User: How can a small protein grip a site that mixes charged side chains, which favour water, with aromatic rings and prolines, which favour burial? The target is an antibiotic biosynthesis monooxygenase.

Target: MIARMWRGPVRKAQKQAYIEYLKETGLSDYAHTSGNRGVWLLCQDKGAEVEFTTLTLWDSIESIKAFAGEDYERARYYPRDREFLTRFDPKVEHFEVVEVAPR

Starting minibinder: SLMRDMIEFLKELAALSEEEIKELKENDPLFAGAFATFERYKKDIKHAFGEESAEELKAIDGSLESKAFYLKAIEILEKRLQ

In silico complex, binder last:
């Protein structure tokens, strides 16, 4: 199982608007991608900005390619992200999931 | 909505030359990332455009990267929003 982590900062005043945009775009796409096992949409107050993180779980790299394409390390964006994001990372991080401890 | 976002991106593509698109894909992380989103939708063209529309779009010239394709796709999607 693979974890994929994307981060993107927005201006603090745009926090709620960006949450709604992410629900319409990225979160909807995860729900329609076979092999996705879940998503956490996280945010962290950084002062003038709020940094969003999407942490997604996937069956395999092949599953991620169905979402992100053959060049799966490339970040996916949506056109209106330019209205919100103050930084656009070209790539995202991937992790082997070694353990998921039960509650 | 994703459909509105896709229409807006298709309009951007239709206004650019092939050379401009290639340059932006290489040098603009936002454009490259949005193009990757569009490519995913092209891979599932029946889901994105519906079965009848997908056949019409494929018939244009067999290329899903032509200006003719972008313009027709805009027309189809705008009609579905009504």
């Amino acid at each position: 199982m693979i974890a994929r982590m994307w981060r993107g900062p927005v201006r603090k005043a745009q926090k709620q608007a960006y949450i709604e945009y992410l629900k319409e775009t990225g979160l909807s796409d995860y729900a329609h991608t076979s092999g996705n096992r879940g998503v956490w949409l996280l945010c962290q107050d950084k002062g003038a900005e709020v940094e969003f993180t999407t942490l997604t779980l996937w069956d395999s790299i092949e599953s991620i390619k169905a979402f992100a394409g053959e060049d799966y390390e490339r970040a996916r964006y949506y056109p209106r992200d330019r209205e919100f994001l103050t930084r656009f990372d070209p790539k995202v991080e991937h992790f082997e999931v070694v353990e998921v401890a039960p509650r | 909505s994703l459909m509105r976002d896709m229409i807006e991106f298709l309009k951007e593509l239709a206004a650019l030359s092939e050379e401009e698109i290639k340059e932006l894909k290489e040098n603009d992380p936002l454009f490259a990332g949005a193009f990757a989103t569009f490519e995913r939708y092209k891979k599932d063209i029946k889901h994105a455009f519906g079965e009848e529309s997908a056949e019409e779009l494929k018939a244009i010239d067999g290329s899903l990267e032509s200006k003719a394709f972008y313009l027709k796709a805009i027309e189809i999607l705008e009609k579905r929003l009504q």

Expert: It has to cover nonpolar surface while finding partners for the polar groups it buries. All structures and binding outcomes here are computed, not measured. Each edit is made to the current lead, the best binder design so far.

User: How does E65S alter the interaction?

Expert: The predicted interaction is enhanced, making this design the current lead. Neither side chain at this loop position touches the target steadily. Binder R40 gains packing against target R76, but the link to the edit is unclear.

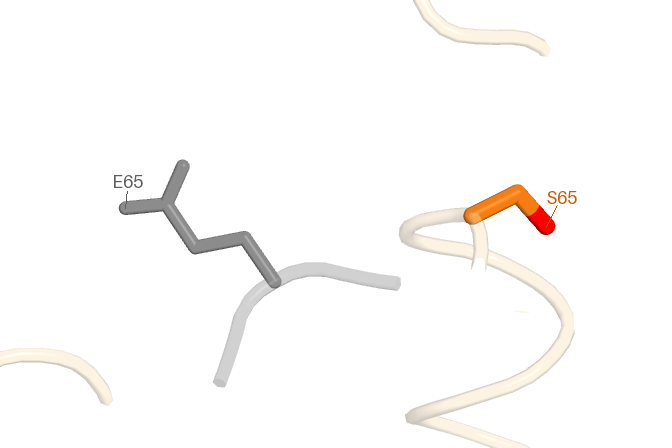
E65S, with the old binder overlaid on the new pose and no target residue nearby; close-ups show old side chains gray, new ones orange and target residues blue. Only one of the repeated predictions is pictured each time, with dashes for its possible hydrogen bonds; the text follows the consensus of the predictions, so the two can differ.

User: Suppose P29H is introduced. What happens?

Expert: Binding is expected to weaken. Proline in binder helix 3 rests against target F88 and P90, whereas histidine yields no reliable pose. That nonpolar patch probably prefers the compact, nonpolar ring.

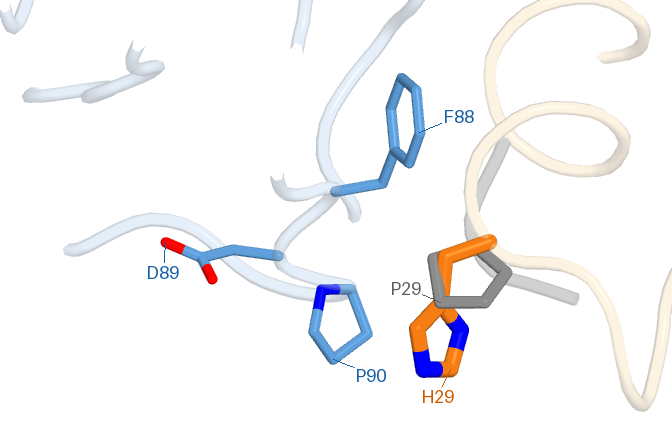
P29H beside target F88, D89 and P90.

User: Is the design with A34E and T37N tighter or looser?

Expert: Far looser, by prediction, with no dependable placement. In helix 3, A34 grazes target Y77, while binder T37 hydrogen-bonds to target R76 and the Y77 backbone and packs against R76 and Y78. Either edit, or both, could be responsible.

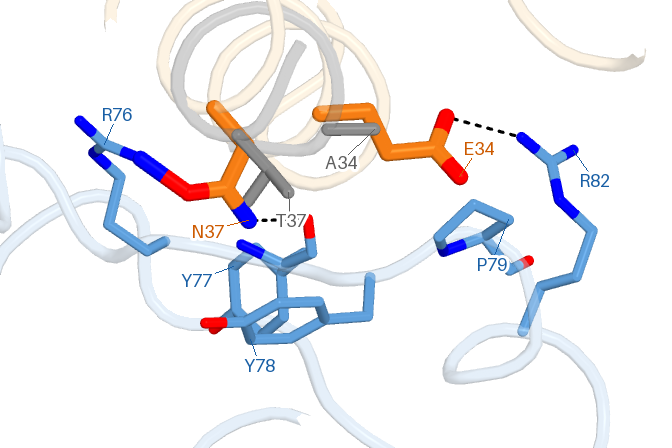
A34E and T37N with target R76, Y77, Y78 and P79.

User: Tag G33Y with T37Q as better, worse or a tie.

Expert: Far worse in the model, and the pose is uncertain. In helix 3, G33 shares a backbone-to-backbone hydrogen bond with target Y77. Tyrosine may obstruct that approach and glutamine may upset the threonine's bonds, but their effects cannot be separated.

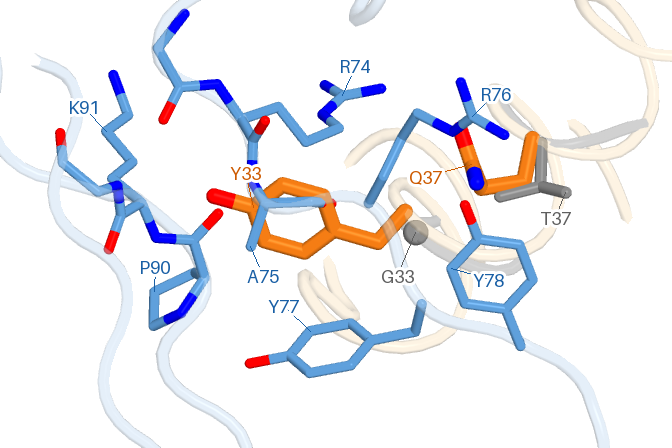
G33Y and T37Q overlaid on the earlier pose, near target R74, R76, Y77 and Y78.

User: Is binding diminished with A34V?

Expert: No, predicted binding is enhanced, and the edit is kept. Where alanine only brushes target Y77, valine nestles against Y77, Y78 and P79. Its extra methyl groups plausibly fill space beside those rings.

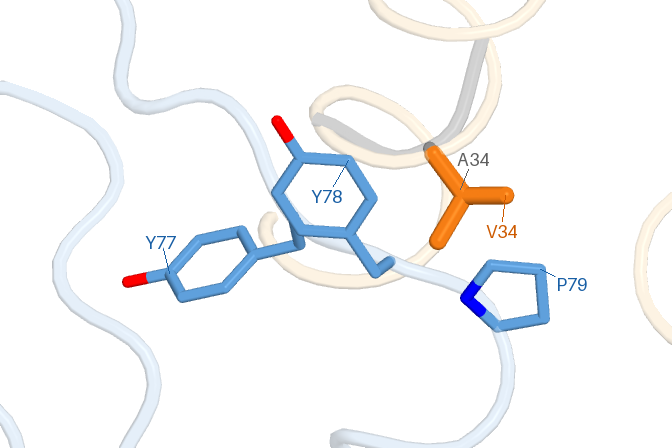
A34V with target Y77, Y78 and P79.

User: Is D44N favourable or unfavourable?

Expert: Favourable, as modelled, so it joins the current lead. This loop residue loses its hydrogen bond to target H32, but a close approach between two positive charges, binder R40 and target R76, also disappears. Relieving that repulsion may outweigh the lost bond.

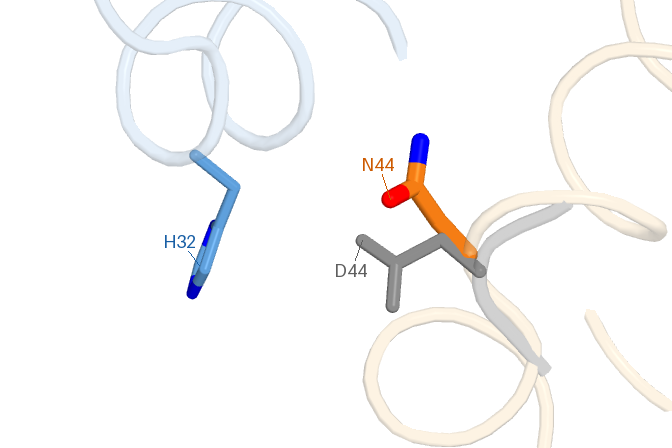
D44N beside target H32.

User: How does D5E alter the interaction?

Expert: Predicted binding is about the same, so D5 stays. In helix 1, aspartate lies against target P79 and R80. Glutamate keeps both and adds packing and a hydrogen bond with target Y21, perhaps offset by the cost of ordering a longer side chain.

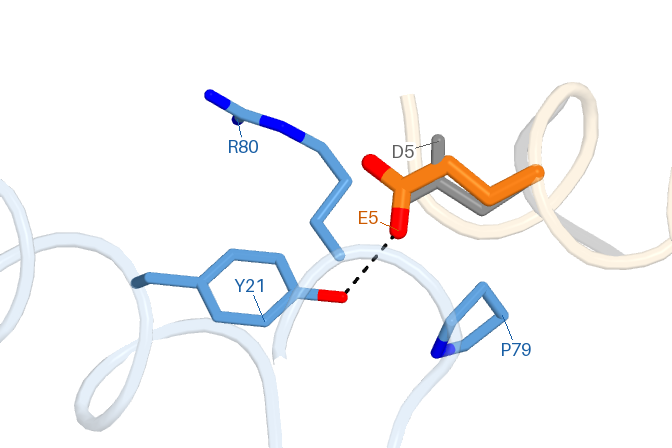
D5E with target Y21, P79 and R80.

User: Suppose S66N is introduced. What happens?

Expert: Little change is expected, and S66 stays. Neither residue at this helix 6 position makes lasting contact with the target.

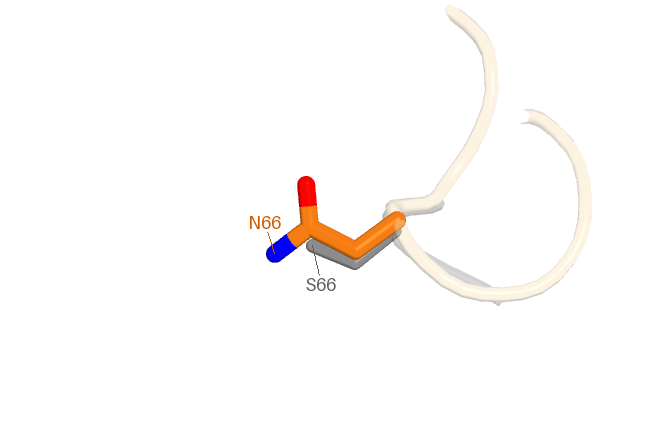
S66N, with no target residue close enough to draw.

User: Against the current lead, is G33W tighter or looser?

Expert: Far looser, the model predicts. Glycine's backbone bond to target Y77 gives way to an unresolved pose. Backbones this close probably leave no room for a large ring, which also fits the design containing G33Y.

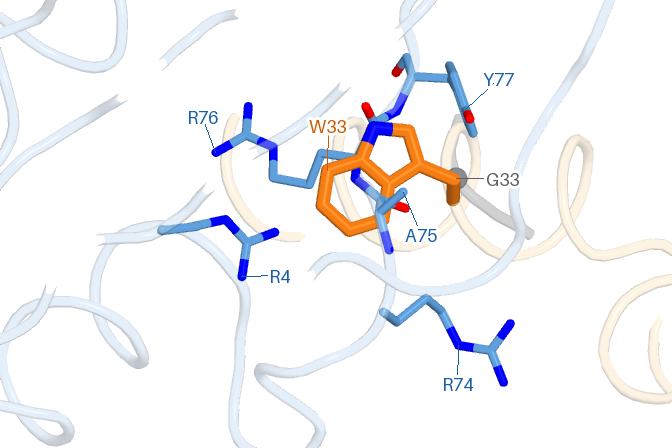
G33W overlaid on the earlier pose, near target R74, A75, R76 and Y77.

User: Is T37D better, worse or a tie?

Expert: Far worse by prediction, with no trustworthy pose. Aspartate could in principle pair with target R76, but threonine offers a hydroxyl for hydrogen bonding and a methyl for packing along target R76 to Y78. That combination seems hard to replace.

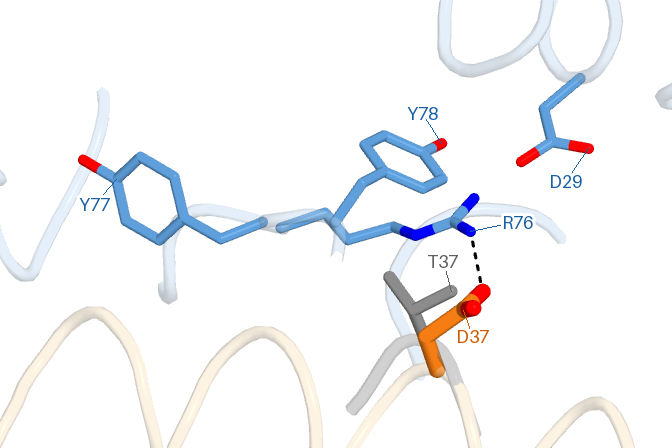
T37D with target D29, R76, Y77 and Y78.

User: Is binding diminished with A36V?

Expert: No, computed binding is roughly level, and A36 stays. Alanine in helix 3 skims target R76, while valine packs against both R76 and A68. The added contact brings no evident benefit.

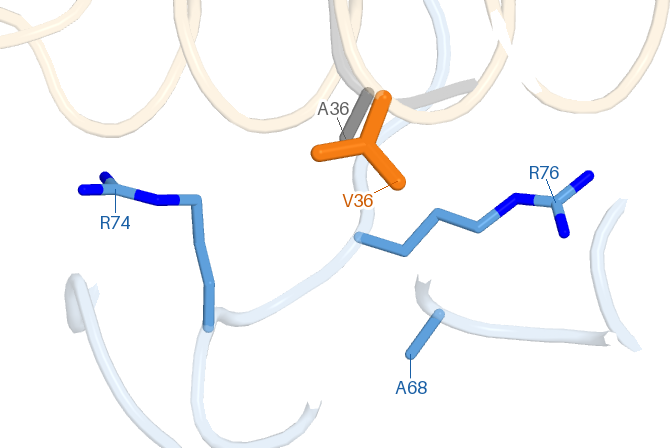
A36V with target A68, R74 and R76.

User: Is Y41R favourable or unfavourable?

Expert: Unfavourable, as predicted binding goes. Tyrosine in helix 3 both hydrogen-bonds to target D29 and lies against it. Arginine forms a salt bridge instead, while binder L2 and R40 gain packing on target Y78 and A68, respectively. A flexible charge pair may not repay the loss of the ring.

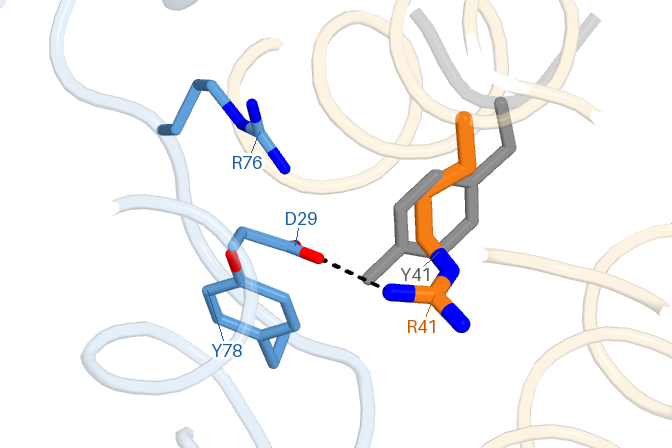
Y41R with target D29, R76 and Y78.

User: How does D5Q alter the interaction?

Expert: The modelled interaction is diminished. Glutamine keeps the packing on target P79 and R80, adds Y21, and hydrogen-bonds to Y21 and the R80 backbone, so contacts do not explain the decline. Since glutamate is tolerated, negative charge may matter here.

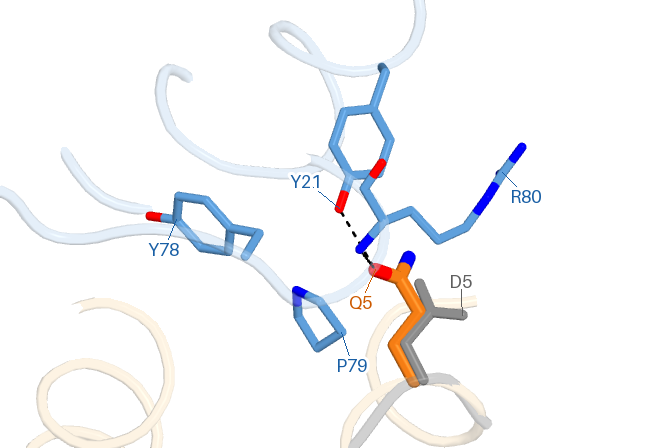
D5Q with target Y21, P79 and R80.

User: Suppose Y41L is introduced. What happens?

Expert: Binding is predicted to weaken. Leucine loses tyrosine's hold on target D29, and binder H47 loses its hydrogen bond there too. Binder R40 gains packing and a salt bridge with that aspartate, and binder L2 meets target Y78, apparently without compensating. As with arginine, tyrosine's ring and hydroxyl seem to be missed.

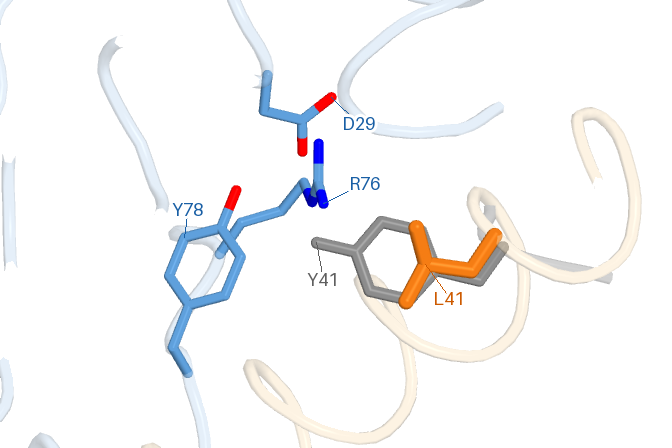
Y41L with target D29, R76 and Y78.

User: Is D5W tighter or looser than the current lead?

Expert: Far looser in the prediction, with no settled pose. Tryptophan removes the charge and may be too bulky for aspartate's place beside target P79 and R80.

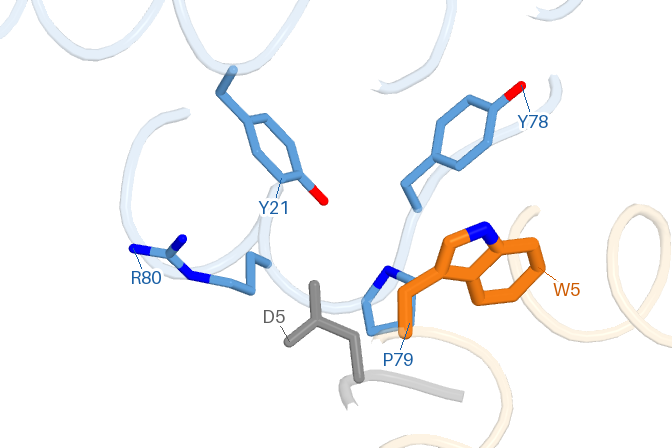
D5W with target Y21, Y78, P79 and R80.

User: Tag K43E as better, worse or a tie.

Expert: Better, as computed, and it is carried forward. Neither residue at this helix 3 position steadily touches the target, so contacts offer no explanation. The charge reversal might act through longer-range electrostatics.

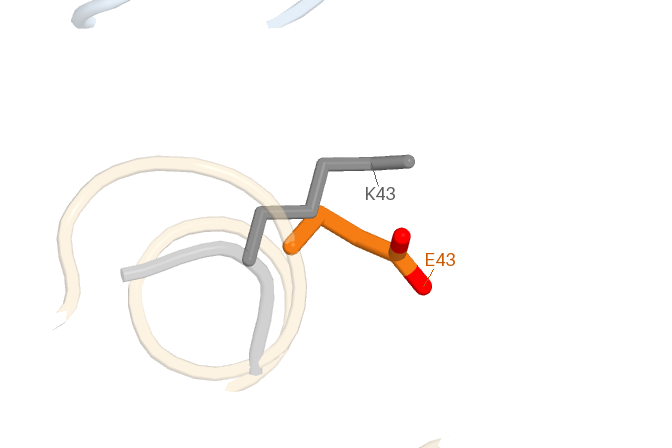
K43E, with no target residue close enough to draw.

User: Is binding diminished with M3I and I45G together?

Expert: No, it is predicted to be enhanced, and both edits are kept. Position 3 in helix 1 has no stable target contact before or after, while glycine in helix 4 gives up isoleucine's packing on target F67. The contacts leave the gain unexplained, and neither edit can be credited alone.

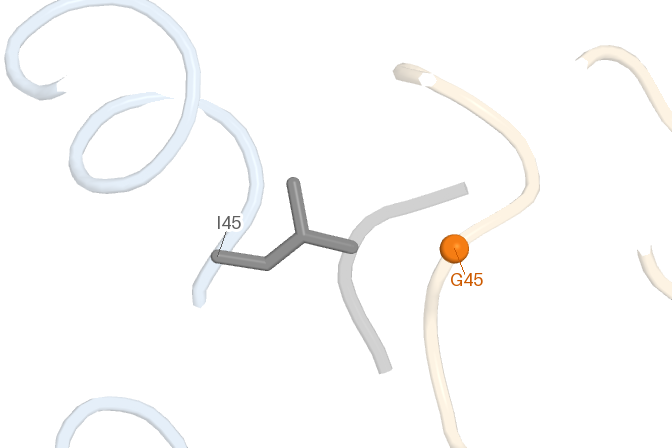
I45G, with the old binder overlaid on the new pose and no target residue close enough to draw.

User: Which design is best overall?

Expert: The one carrying M3I, A34V, K43E, D44N, I45G and E65S. It is predicted to bind far better than the start, with a confidently modelled interface.

Final minibinder: SLIRDMIEFLKELAALSEEEIKELKENDPLFAGVFATFERYKENGKHAFGEESAEELKAIDGSLSSKAFYLKAIEILEKRLQ

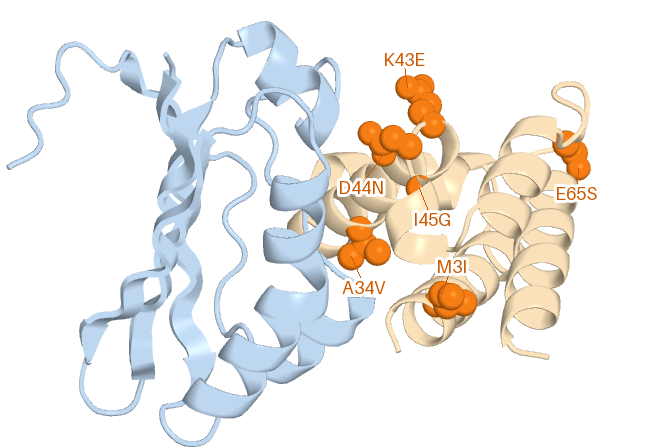
The final complex, with the target pale blue, the binder pale orange and side chains that differ from the start as orange spheres.

User: What does this target want from a binder?

Expert: The predictions favour helix 3 lying close along target R76 to P79. There the binder does best with glycine at 33 for the backbone bond, valine at 34 for nonpolar packing, and threonine at 37 for both hydrogen bonding and packing. They also favour proline at 29 against target F88 and P90, tyrosine at 41 against target D29, and an acidic residue at 5 beside target P79 and R80.

In the final model, binder E12 pairs with target R82, binder L30 covers target Y77, R82 and F88, and binder R40 and N44 bond to the backbone of target A66. Of these binder positions only 44 is tested, where asparagine is preferred to aspartate.

The predictions argue against bulky rings at binder positions 5 and 33, histidine at 29, aspartate at 37, and arginine or leucine at 41. Extra contacts alone do not ensure better predicted binding, and positions without steady contact, such as 43 and 65, can still improve it.